The surface covered by this antibody is mostly helical, with a strand along one edge and short loops nearby. It offers hydrophobic side chains, small polar groups and positive charges, and it belongs to an anti-anti-sigma factor from Thiothrix eikelboomii.

Target sequence: MSITENSIRISRQADHTVITLQGVLDQELSSNLVPLVSKVAPPIIFDLRQVSYVTAAGSRVILGYYQSFGVKPILRYANQNIIELLDLTGTLNYVSLAEDEPITTAN

Starting antibody Fv: VH: EVQLQESGAELMKPGASVKISCKATGYTNTGYFMEWIKQRPGHSLEWIGEILLSTSETYYNEKVKGKVTFTADASSNTAYMQLSSLTSEDSAVYYCARWDFAFDYWGQGTTLTVSS VL: DIELTQSPATLSVTPGDSVSLSCRASQSVRKILHWYQQKSHESPRLLIKYASTLASGIPSRFSGSGSGTDFTLSINSVETEDFGVYFCQQFYSNRTTFGGGTKLDIK

Here is the predicted structure of the unmutated complex.
Amino acid sequence: MSITENSIRISRQADHTVITLQGVLDQELSSNLVPLVSKVAPPIIFDLRQVSYVTAAGSRVILGYYQSFGVKPILRYANQNIIELLDLTGTLNYVSLAEDEPITTAN
Amino acid sequence: EVQLQESGAELMKPGASVKISCKATGYTNTGYFMEWIKQRPGHSLEWIGEILLSTSETYYNEKVKGKVTFTADASSNTAYMQLSSLTSEDSAVYYCARWDFAFDYWGQGTTLTVSS
Amino acid sequence: DIELTQSPATLSVTPGDSVSLSCRASQSVRKILHWYQQKSHESPRLLIKYASTLASGIPSRFSGSGSGTDFTLSINSVETEDFGVYFCQQFYSNRTTFGGGTKLDIK
Repeated sequence: MSITENSIRISRQADHTVITLQGVLDQELSSNLVPLVSKVAPPIIFDLRQVSYVTAAGSRVILGYYQSFGVKPILRYANQNIIELLDLTGTLNYVSLAEDEPITTAN
Repeated sequence: EVQLQESGAELMKPGASVKISCKATGYTNTGYFMEWIKQRPGHSLEWIGEILLSTSETYYNEKVKGKVTFTADASSNTAYMQLSSLTSEDSAVYYCARWDFAFDYWGQGTTLTVSS
Repeated sequence: DIELTQSPATLSVTPGDSVSLSCRASQSVRKILHWYQQKSHESPRLLIKYASTLASGIPSRFSGSGSGTDFTLSINSVETEDFGVYFCQQFYSNRTTFGGGTKLDIK
């Protein structure tokens, strides 16, 4: 069985940063993601279009951004399973769900 | 133990170029940014910019546009900063630092003196 | 850029005194403000993250407070190794900036 390769891409725009994730946001990918998000000032967008599954470790990275910066990370294209996990772990209240809409700086 | 080791002090003439190195040891680099900070004598710290060692993606402070170029060698965990067209305004201590929510580890600094 | 104004520029004290150093931001940085210590002829050292969280290995006589635009670094009972320059730094925007520093001198 082939497994989708996990990846992280950073795209820094003029007024926001997009983190594009692929694969499964598990414990291993989460440990690689933490140092990257630590250097991303708000607003941050997680593009989850190519993410099939998020573990509790992944949910903690997303919540940890809010806890550090005091600004809700924006999630694009989270599938229903991801939304349910974020709700179960209490993280959903600390994110903004969006699709392809333009991002404005929020304080 | 995380350590950032910078190259030695430089004495340069105006108009020259110089390349400062910063070698990181004590961690397996998976995605830490390496930061560069300038401090002129008796002045505060000024952020110059950063490089992501894994991808060589760079971001520069607009104030140093055209003055500074970052490169990296991921296999040796080493970041480089090249300053071009040196003037007396470039005389300073140049630090590298690792970013992990803050500047958590700093190099010892490289003193650059530009004199005519 | 977000400007950080530190005051006083120099503070002369006797070991054993307690002191407070001010950092004021030109706009809200929420709690995304860090403090560094630089002793003479040394590189800076991280003291406090996110306004109030002590960095690893930093003595408990150091503390930080504030949010928004007004921040304070406090040193309870200054020791001889505490003399040096203290800088605040914001990372509410991707273009991080530092304050001008407060020099803590022996009286």

Numbering runs sequentially along each chain and follows no antibody convention. Antibody residues are marked VH or VL, and unmarked residues belong to the target. Nothing here comes from experiment: both the structures and the effects on binding are computed predictions. Each mutant is built from and compared with the reference, the best design so far, which at first is the starting Fv.

Q: VH Phe33, in CDR-H1, rests against the target's Lys39. What does the replacement VH F33L do?

A: The mutant is far less likely to bind, by the model, and is set aside. It has no reliable placement on the target, so its contacts are unknown. Leucine is still hydrophobic, but it may be a poor substitute for a flat ring lying along the lysine's carbon chain.

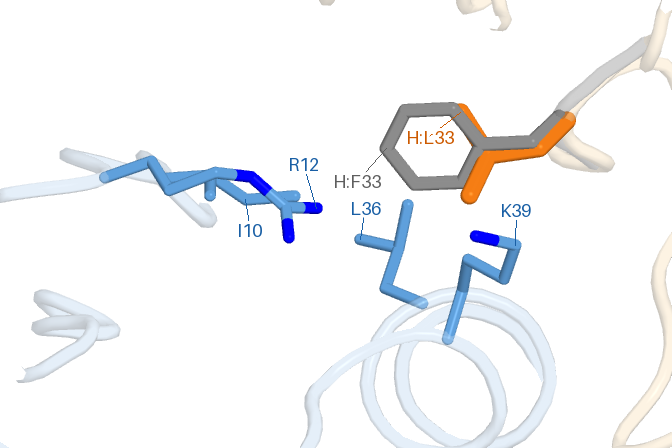
VH F33L laid onto the reference pose, with the old side chain gray, the new one orange, and target Ile10, Arg12, Leu36 and Lys39 blue. Here and below, any dashes link polar atoms that lie close in one sampled model; a bond that most other predictions lack is treated as absent in the text.

Q: In CDR-H3, VH Phe101 touches Ser38, Ser68 and Phe69, and its backbone hydrogen bonds to Ser38. How does VH F101P fare?

A: Predicted binding is much weaker, and no trustworthy complex emerges. Proline removes the aromatic ring, lacks a backbone NH and restricts the loop's shape, any of which could be responsible.

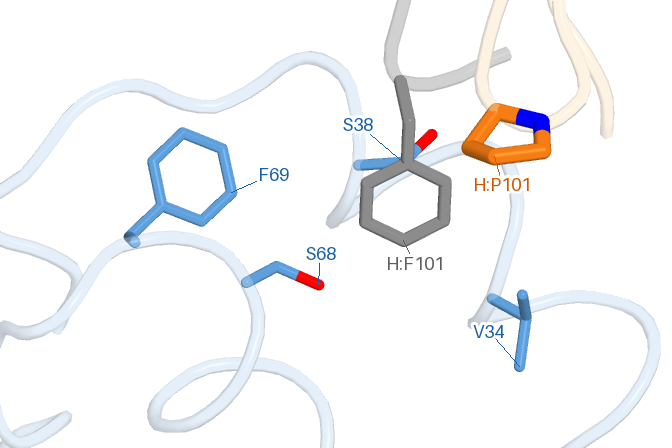
VH F101P beside target Val34, Ser38, Ser68 and Phe69.

Q: VL Asn94, in CDR-L3, hydrogen bonds to Arg12 and to the backbone of Ala41. What follows from VL N94T?

A: Predicted affinity is far lower, and the binding geometry is uncertain. Threonine is also polar, but its short, branched side chain probably cannot span these partners as the amide does.

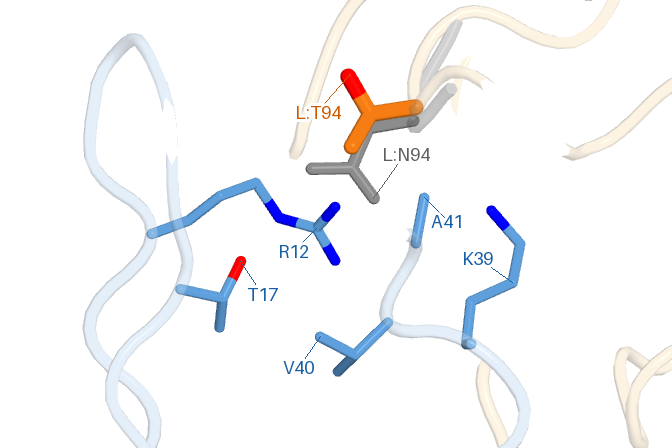
VL N94T laid onto the reference pose, near target Arg12, Lys39, Val40 and Ala41.

Q: VH Ser56, in CDR-H2, has no lasting contact with the target, while VH Phe101 meets Ser38, Ser68 and Phe69. What if VH S56G and VH F101W come together?

A: The mutant is predicted to bind more tightly and becomes the reference. VH Trp101 keeps the old contacts, including the backbone hydrogen bond, and adds Val37. VH Gly56 stays out of contact, while VH Asn29 gains a hydrogen bond to the backbone of Ser31. The larger ring may fill the space between the helices better, or glycine may relax CDR-H2, but the pair does not separate these effects.

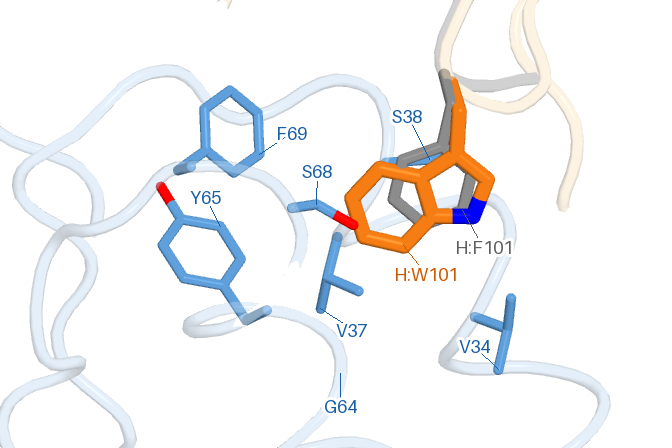
VH F101W among target Val37, Ser38, Ser68 and Phe69.

Q: VL Ile32, in CDR-L1, leans on Phe69. What comes of shortening it by one carbon with VL I32V?

A: Predicted affinity is higher, so the replacement is carried forward. Valine still meets Phe69, VL Tyr92 now touches Val71, and the bond from VH Asn29 to Ser31 disappears. A smaller side chain may let VL settle more comfortably against this edge of the site.

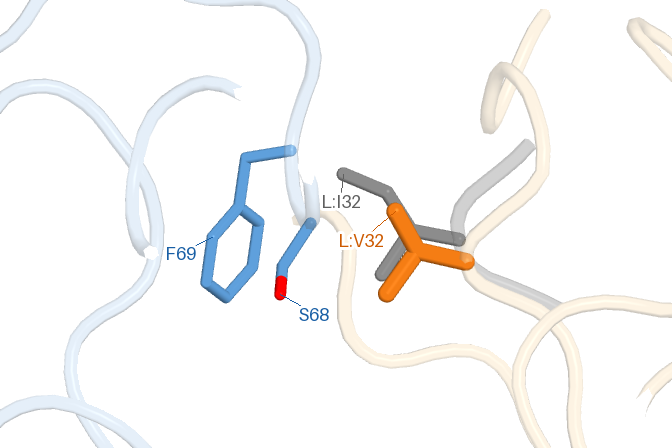
VL I32V next to target Ser68 and Phe69.

Q: VH Gly31, in CDR-H1, grazes Pro35 and Leu36, and VH Thr55, in CDR-H2, has no steady partner. VL Phe91, in CDR-L3, lies against Lys39, Val40, Ala41 and Phe69. How do VH G31F, VH T55N and VL F91G act together?

A: Predicted binding is weaker, and none of them is kept. VH Phe31 reaches Ile8 and Asn32, VH Asn55 finds no partner, and VL Gly91 only brushes Phe69. The backbone of VL Asn94 gains a hydrogen bond to Lys39, but VH Glu35 loses its salt bridge to that lysine, and the contacts of VH Trp101 with Val37 and VL Tyr92 with Val71 go too. Removing the VL ring is a plausible cost, though this mutant does not isolate it.

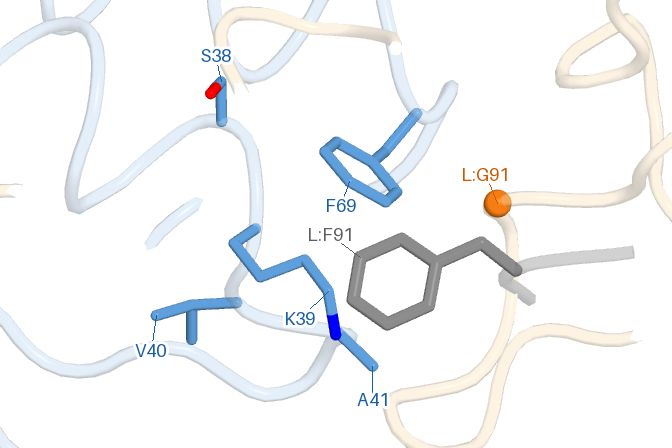
VL F91G facing target Lys39, Val40, Ala41 and Phe69.

Q: What does VH G31F do alone, replacing the glycine that skims Pro35 and Leu36?

A: This mutant is predicted to bind more weakly than the reference. The ring again contacts Ile8 and Asn32, a hydrogen bond joins the backbones of VH Phe31 and Leu36, and VH Phe33 reaches Arg12. These added contacts do not explain the result.

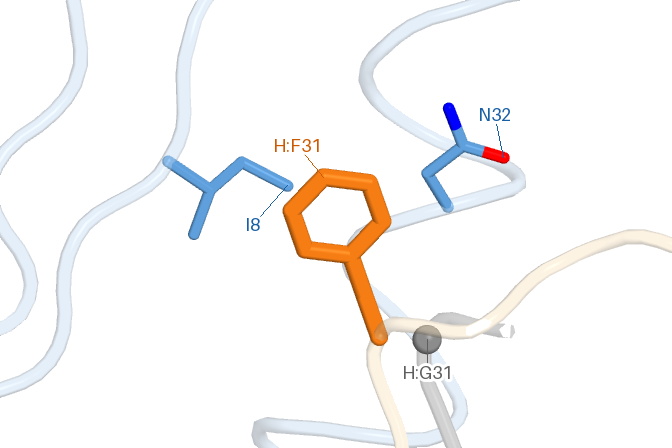
VH G31F with target Ile8 and Asn32.

Q: VH Glu35, in CDR-H1, lies against Lys39 and forms a salt bridge with it. What is the effect of VH E35Q?

A: By the model, binding is much less likely, with no dependable pose to inspect. Glutamine has nearly the same shape as glutamate but is neutral, which suggests that the negative charge facing Lys39 is what matters.

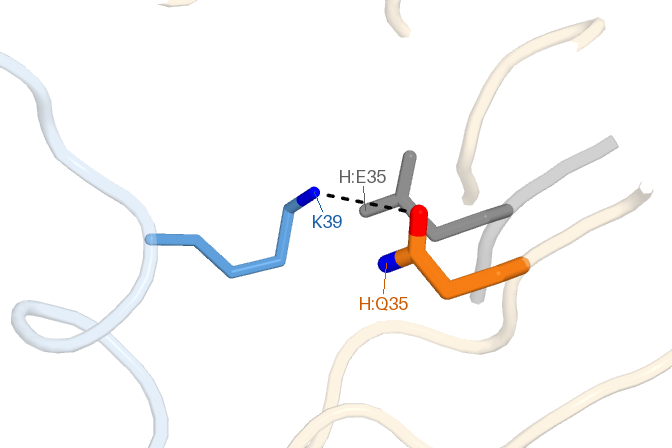
VH E35Q opposite target Lys39.

Q: VL F91L puts an aliphatic side chain where the ring meets Lys39, Val40, Ala41 and Phe69. How does it compare?

A: Predicted affinity is much lower, and the antibody cannot be placed with confidence. Branched leucine may fit badly where a flat ring sits. Lost bulk is unlikely to be the whole reason, since the mutant with glycine here, alongside other replacements, suffers less.

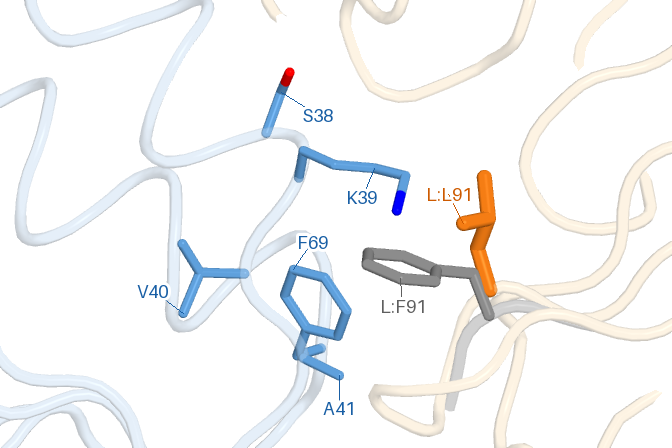
VL F91L laid onto the reference pose, by target Lys39, Val40, Ala41 and Phe69.

Q: VH Glu50, in CDR-H2, forms salt bridges with Arg12 and Lys39 and also rests against the lysine. What happens with VH E50I?

A: The mutant is predicted to bind far more weakly, and its position on the target is unresolved. Isoleucine presumably leaves these positive groups facing a hydrophobic side chain that cannot balance their charge.

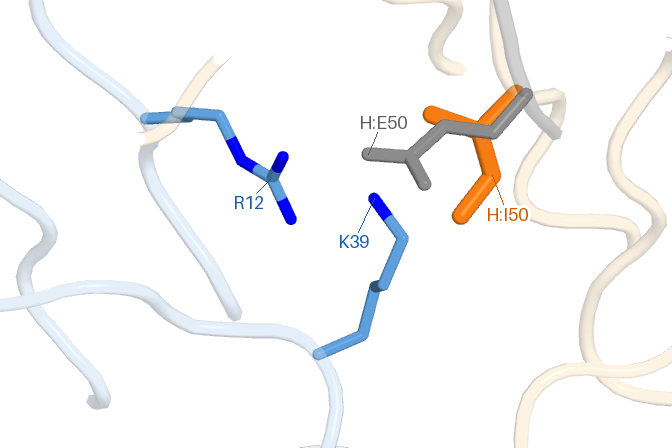
VH E50I laid onto the reference pose, with target Arg12 and Lys39.

Q: In the current reference, VH Phe33 touches Leu36 as well as Lys39. What does adding a hydroxyl through VH F33Y do?

A: Predicted affinity is lower, so phenylalanine stays. Tyrosine keeps the Lys39 contact and hydrogen bonds to Arg12, but leaves Leu36. The new bond may not repay the lost hydrophobic contact. Leucine's larger penalty suggests that this position prefers a ring, ideally a nonpolar one.

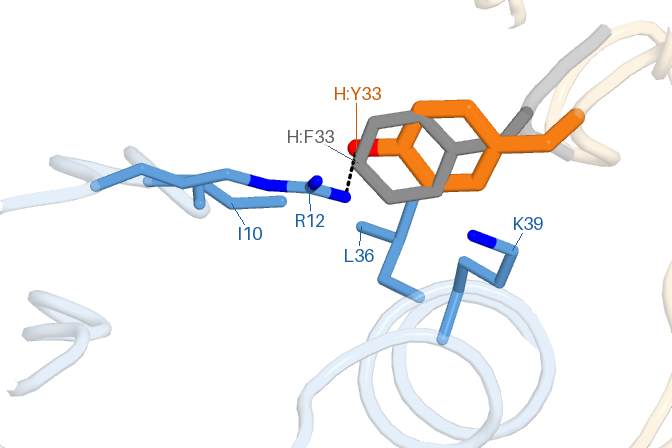
VH F33Y amid target Ile10, Arg12, Leu36 and Lys39.

Q: Its CDR-H1 neighbour, VH Tyr32, sits against Pro35. Where does VH Y32N lead?

A: Predicted binding is far weaker, without a convincing bound arrangement. Aromatic rings often stack well on proline, and a small polar amide probably cannot supply that surface.

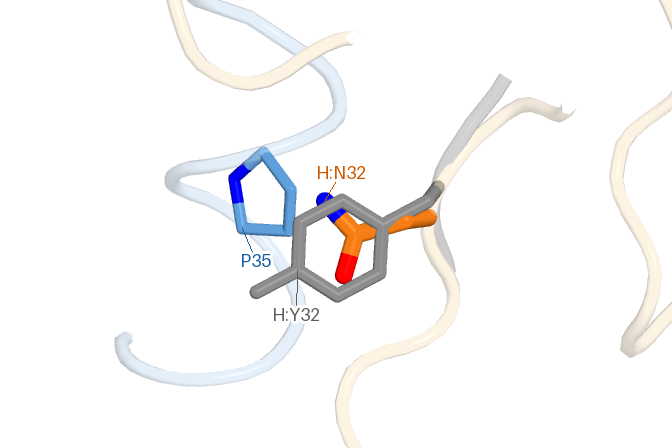
VH Y32N beside target Pro35.

Q: VH Tyr59, in CDR-H2, lies along Arg12. How does the model respond to VH Y59N?

A: It rates the mutant much less likely to bind. Asparagine scarcely reaches Arg12, although VH Glu57 gains a salt bridge to that arginine and VH Trp101 contacts Tyr65. The arginine seems to benefit from an aromatic face, perhaps through a cation–π interaction, in a way that another charge pair does not replace.

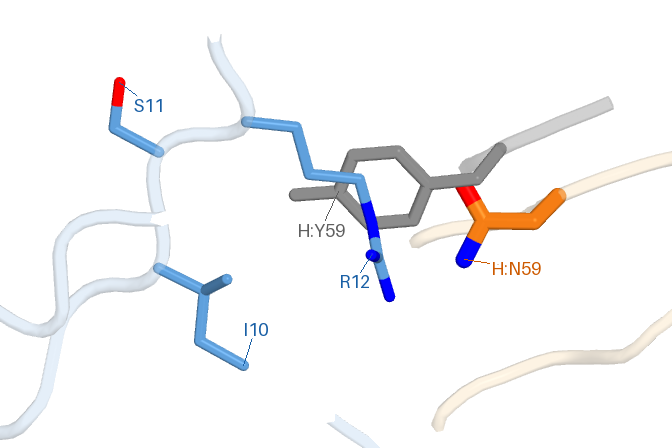
VH Y59N near target Ile10, Ser11 and Arg12.

Q: VH Gly31 lightly touches Pro35 and Leu36, and VH Ala102, in CDR-H3, has no persistent contact. VL Arg30, in CDR-L1, rests on Gly70 and hydrogen bonds to its backbone. What comes of combining VH G31F, VH A102E and VL R30N?

A: Predicted binding is stronger, and all three replacements enter the reference. VH Phe31 touches Ile8 and forms a backbone-to-backbone hydrogen bond with Leu36. VL Asn30 bonds to the backbone of Phe69, while VH Glu102 has no steady target partner. Elsewhere, VH Asn29 touches Asn32 and bonds to its backbone, and VH Phe33 meets Arg12. VH Trp99 lets go of Ser38, and VH Glu50 loses its packing with Lys39 but keeps the salt bridge.

Because VH G31F alone lowers predicted affinity, the gain appears to need one or both of its companions, perhaps through a shift in how the antibody sits.

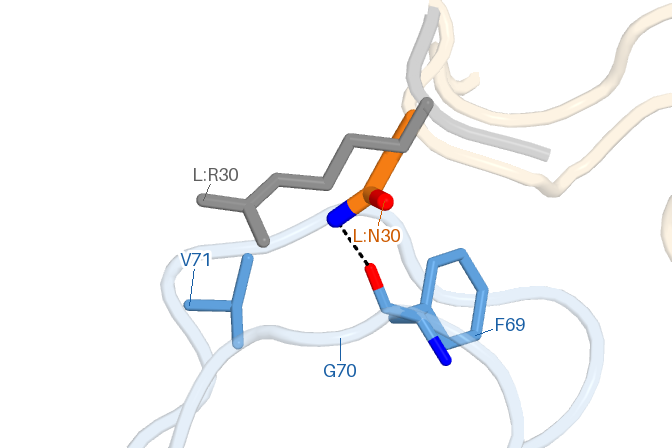
VL R30N alongside target Phe69, Gly70 and Val71.

Q: VH Phe31 now contacts Ile8 and bonds through its backbone to Leu36. What does enlarging the ring with VH F31W do?

A: The mutant is predicted to bind more tightly and takes over as the reference. Tryptophan keeps those interactions and also lies against Leu36. VH Asp100 gains contact with Pro35, while VH Phe33 loses a contact with Ile10 and VH Trp101 a hydrogen bond to Ser68. The broader ring probably covers the hydrophobic patch of Ile8 and Leu36 more fully.

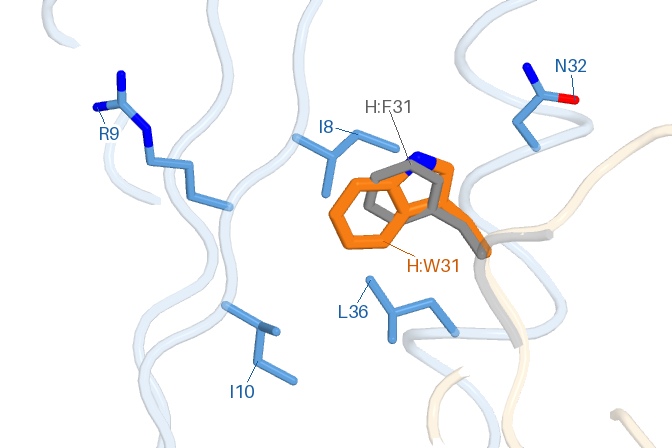
VH F31W by target Ile8, Ile10, Asn32 and Leu36.

Q: VH Glu50 still pairs with Arg12 and Lys39. How does a small polar residue do here, in VH E50S?

A: Predicted affinity is far lower, and glutamate remains. Serine makes no lasting target contact. VH Trp31 gains contact with Asn32 and VH Trp101 bonds to Ser68, while VH Asn29 loses its bond to Asn32. With both isoleucine and serine so costly, the missing negative charge is the likely common cause.

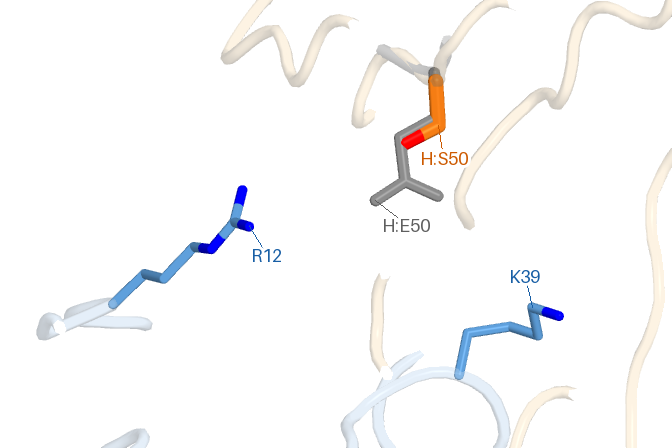
VH E50S opposite target Arg12 and Lys39.

Q: VH Trp101 is by now nestled among Val34, Val37, Ser38, Val61, Gly64, Tyr65 and Ser68. What happens on restoring the starting residue with VH W101F?

A: Predicted binding is about the same, and the reference keeps tryptophan. Phenylalanine gives up Val34 and Val61 but holds the rest. Either ring seems sufficient in this setting, a reason for caution in crediting tryptophan with the earlier gain it shares with VH S56G.

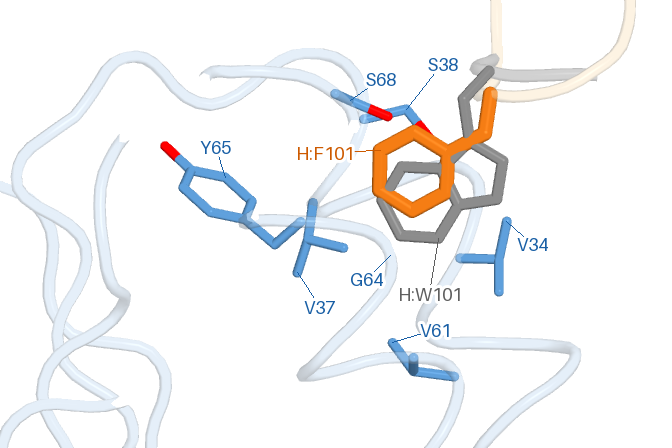
VH W101F among target Val34, Val37, Ser38, Val61, Gly64, Tyr65 and Ser68.

Q: VL Tyr92, in CDR-L3, rests against Pro42 and Phe69. What is the result of VL Y92V?

A: The mutant is less likely to bind, by the model, and is not kept. Valine makes only glancing contact with Ala41, and VL Asn30 loses its bond to Phe69. VH Trp99 and VL Tyr50 gain hydrogen bonds with Ser38, and VL Tyr50 also meets Phe69. These adjustments apparently do not make up for a side chain too short to cover Pro42 and Phe69.

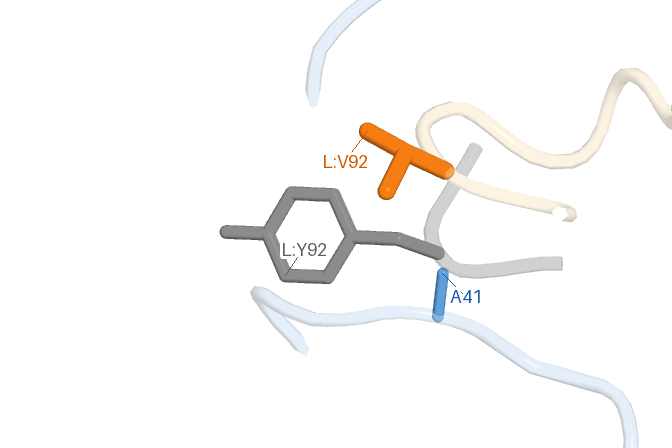
VL Y92V near target Ala41, with the reference antibody laid onto the mutant's pose.

The best design overall is the reference that results from VH F31W. Relative to the start, it carries VH G31W, S56G, F101W and A102E, together with VL R30N and I32V. Its predicted binding is far stronger than that of the starting Fv, and its interface is modelled with confidence.

Final antibody Fv: VH: EVQLQESGAELMKPGASVKISCKATGYTNTWYFMEWIKQRPGHSLEWIGEILLSTGETYYNEKVKGKVTFTADASSNTAYMQLSSLTSEDSAVYYCARWDWEFDYWGQGTTLTVSS VL: DIELTQSPATLSVTPGDSVSLSCRASQSVNKVLHWYQQKSHESPRLLIKYASTLASGIPSRFSGSGSGTDFTLSINSVETEDFGVYFCQQFYSNRTTFGGGTKLDIK

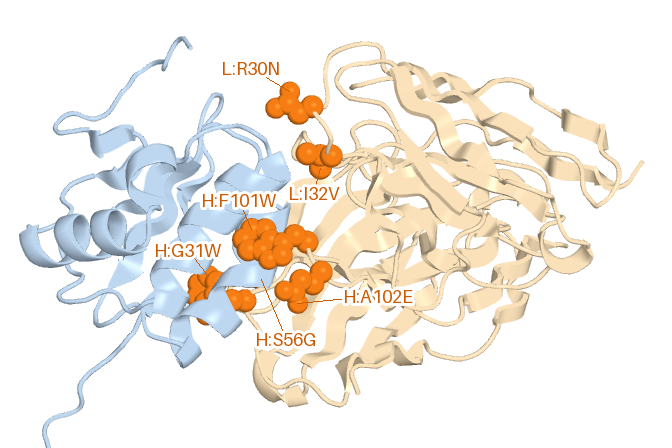
The whole final complex, with the target pale blue, the antibody pale orange and the side chains that differ from the start as orange spheres.

The predictions favor a binder that surrounds the target's Arg12 and Lys39 with negative charges and aromatic rings. VH Glu35 and VH Glu50 supply the salt bridges, while VH Phe33, VH Tyr59 and VH Trp99 lie against the charged side chains. Next to them, the amide of VL Asn94 is preferred for reaching Arg12 and the backbone of Ala41.

Around that centre, the model favors rings on the hydrophobic patches: VH Tyr32 on Pro35, VL Tyr92 on Pro42 and Phe69, and either tryptophan or phenylalanine at VH 101 between the helices. Tryptophan is preferred to phenylalanine at VH 31, over Ile8 and Leu36, though it is tested only with VH Glu102 and VL Asn30 present. At VL 32, the smaller valine suits Phe69 better than isoleucine does. Phenylalanine is the safest choice at VL 91, even though it is no longer among the final design's main contacts.

The predictions argue against neutralizing VH Glu35 or VH Glu50, trading interface rings for smaller non-aromatic side chains, adding a hydroxyl at VH 33, or placing proline at VH 101 or threonine at VL 94. On this surface, new contacts elsewhere do not restore predicted affinity when those charges or rings are removed.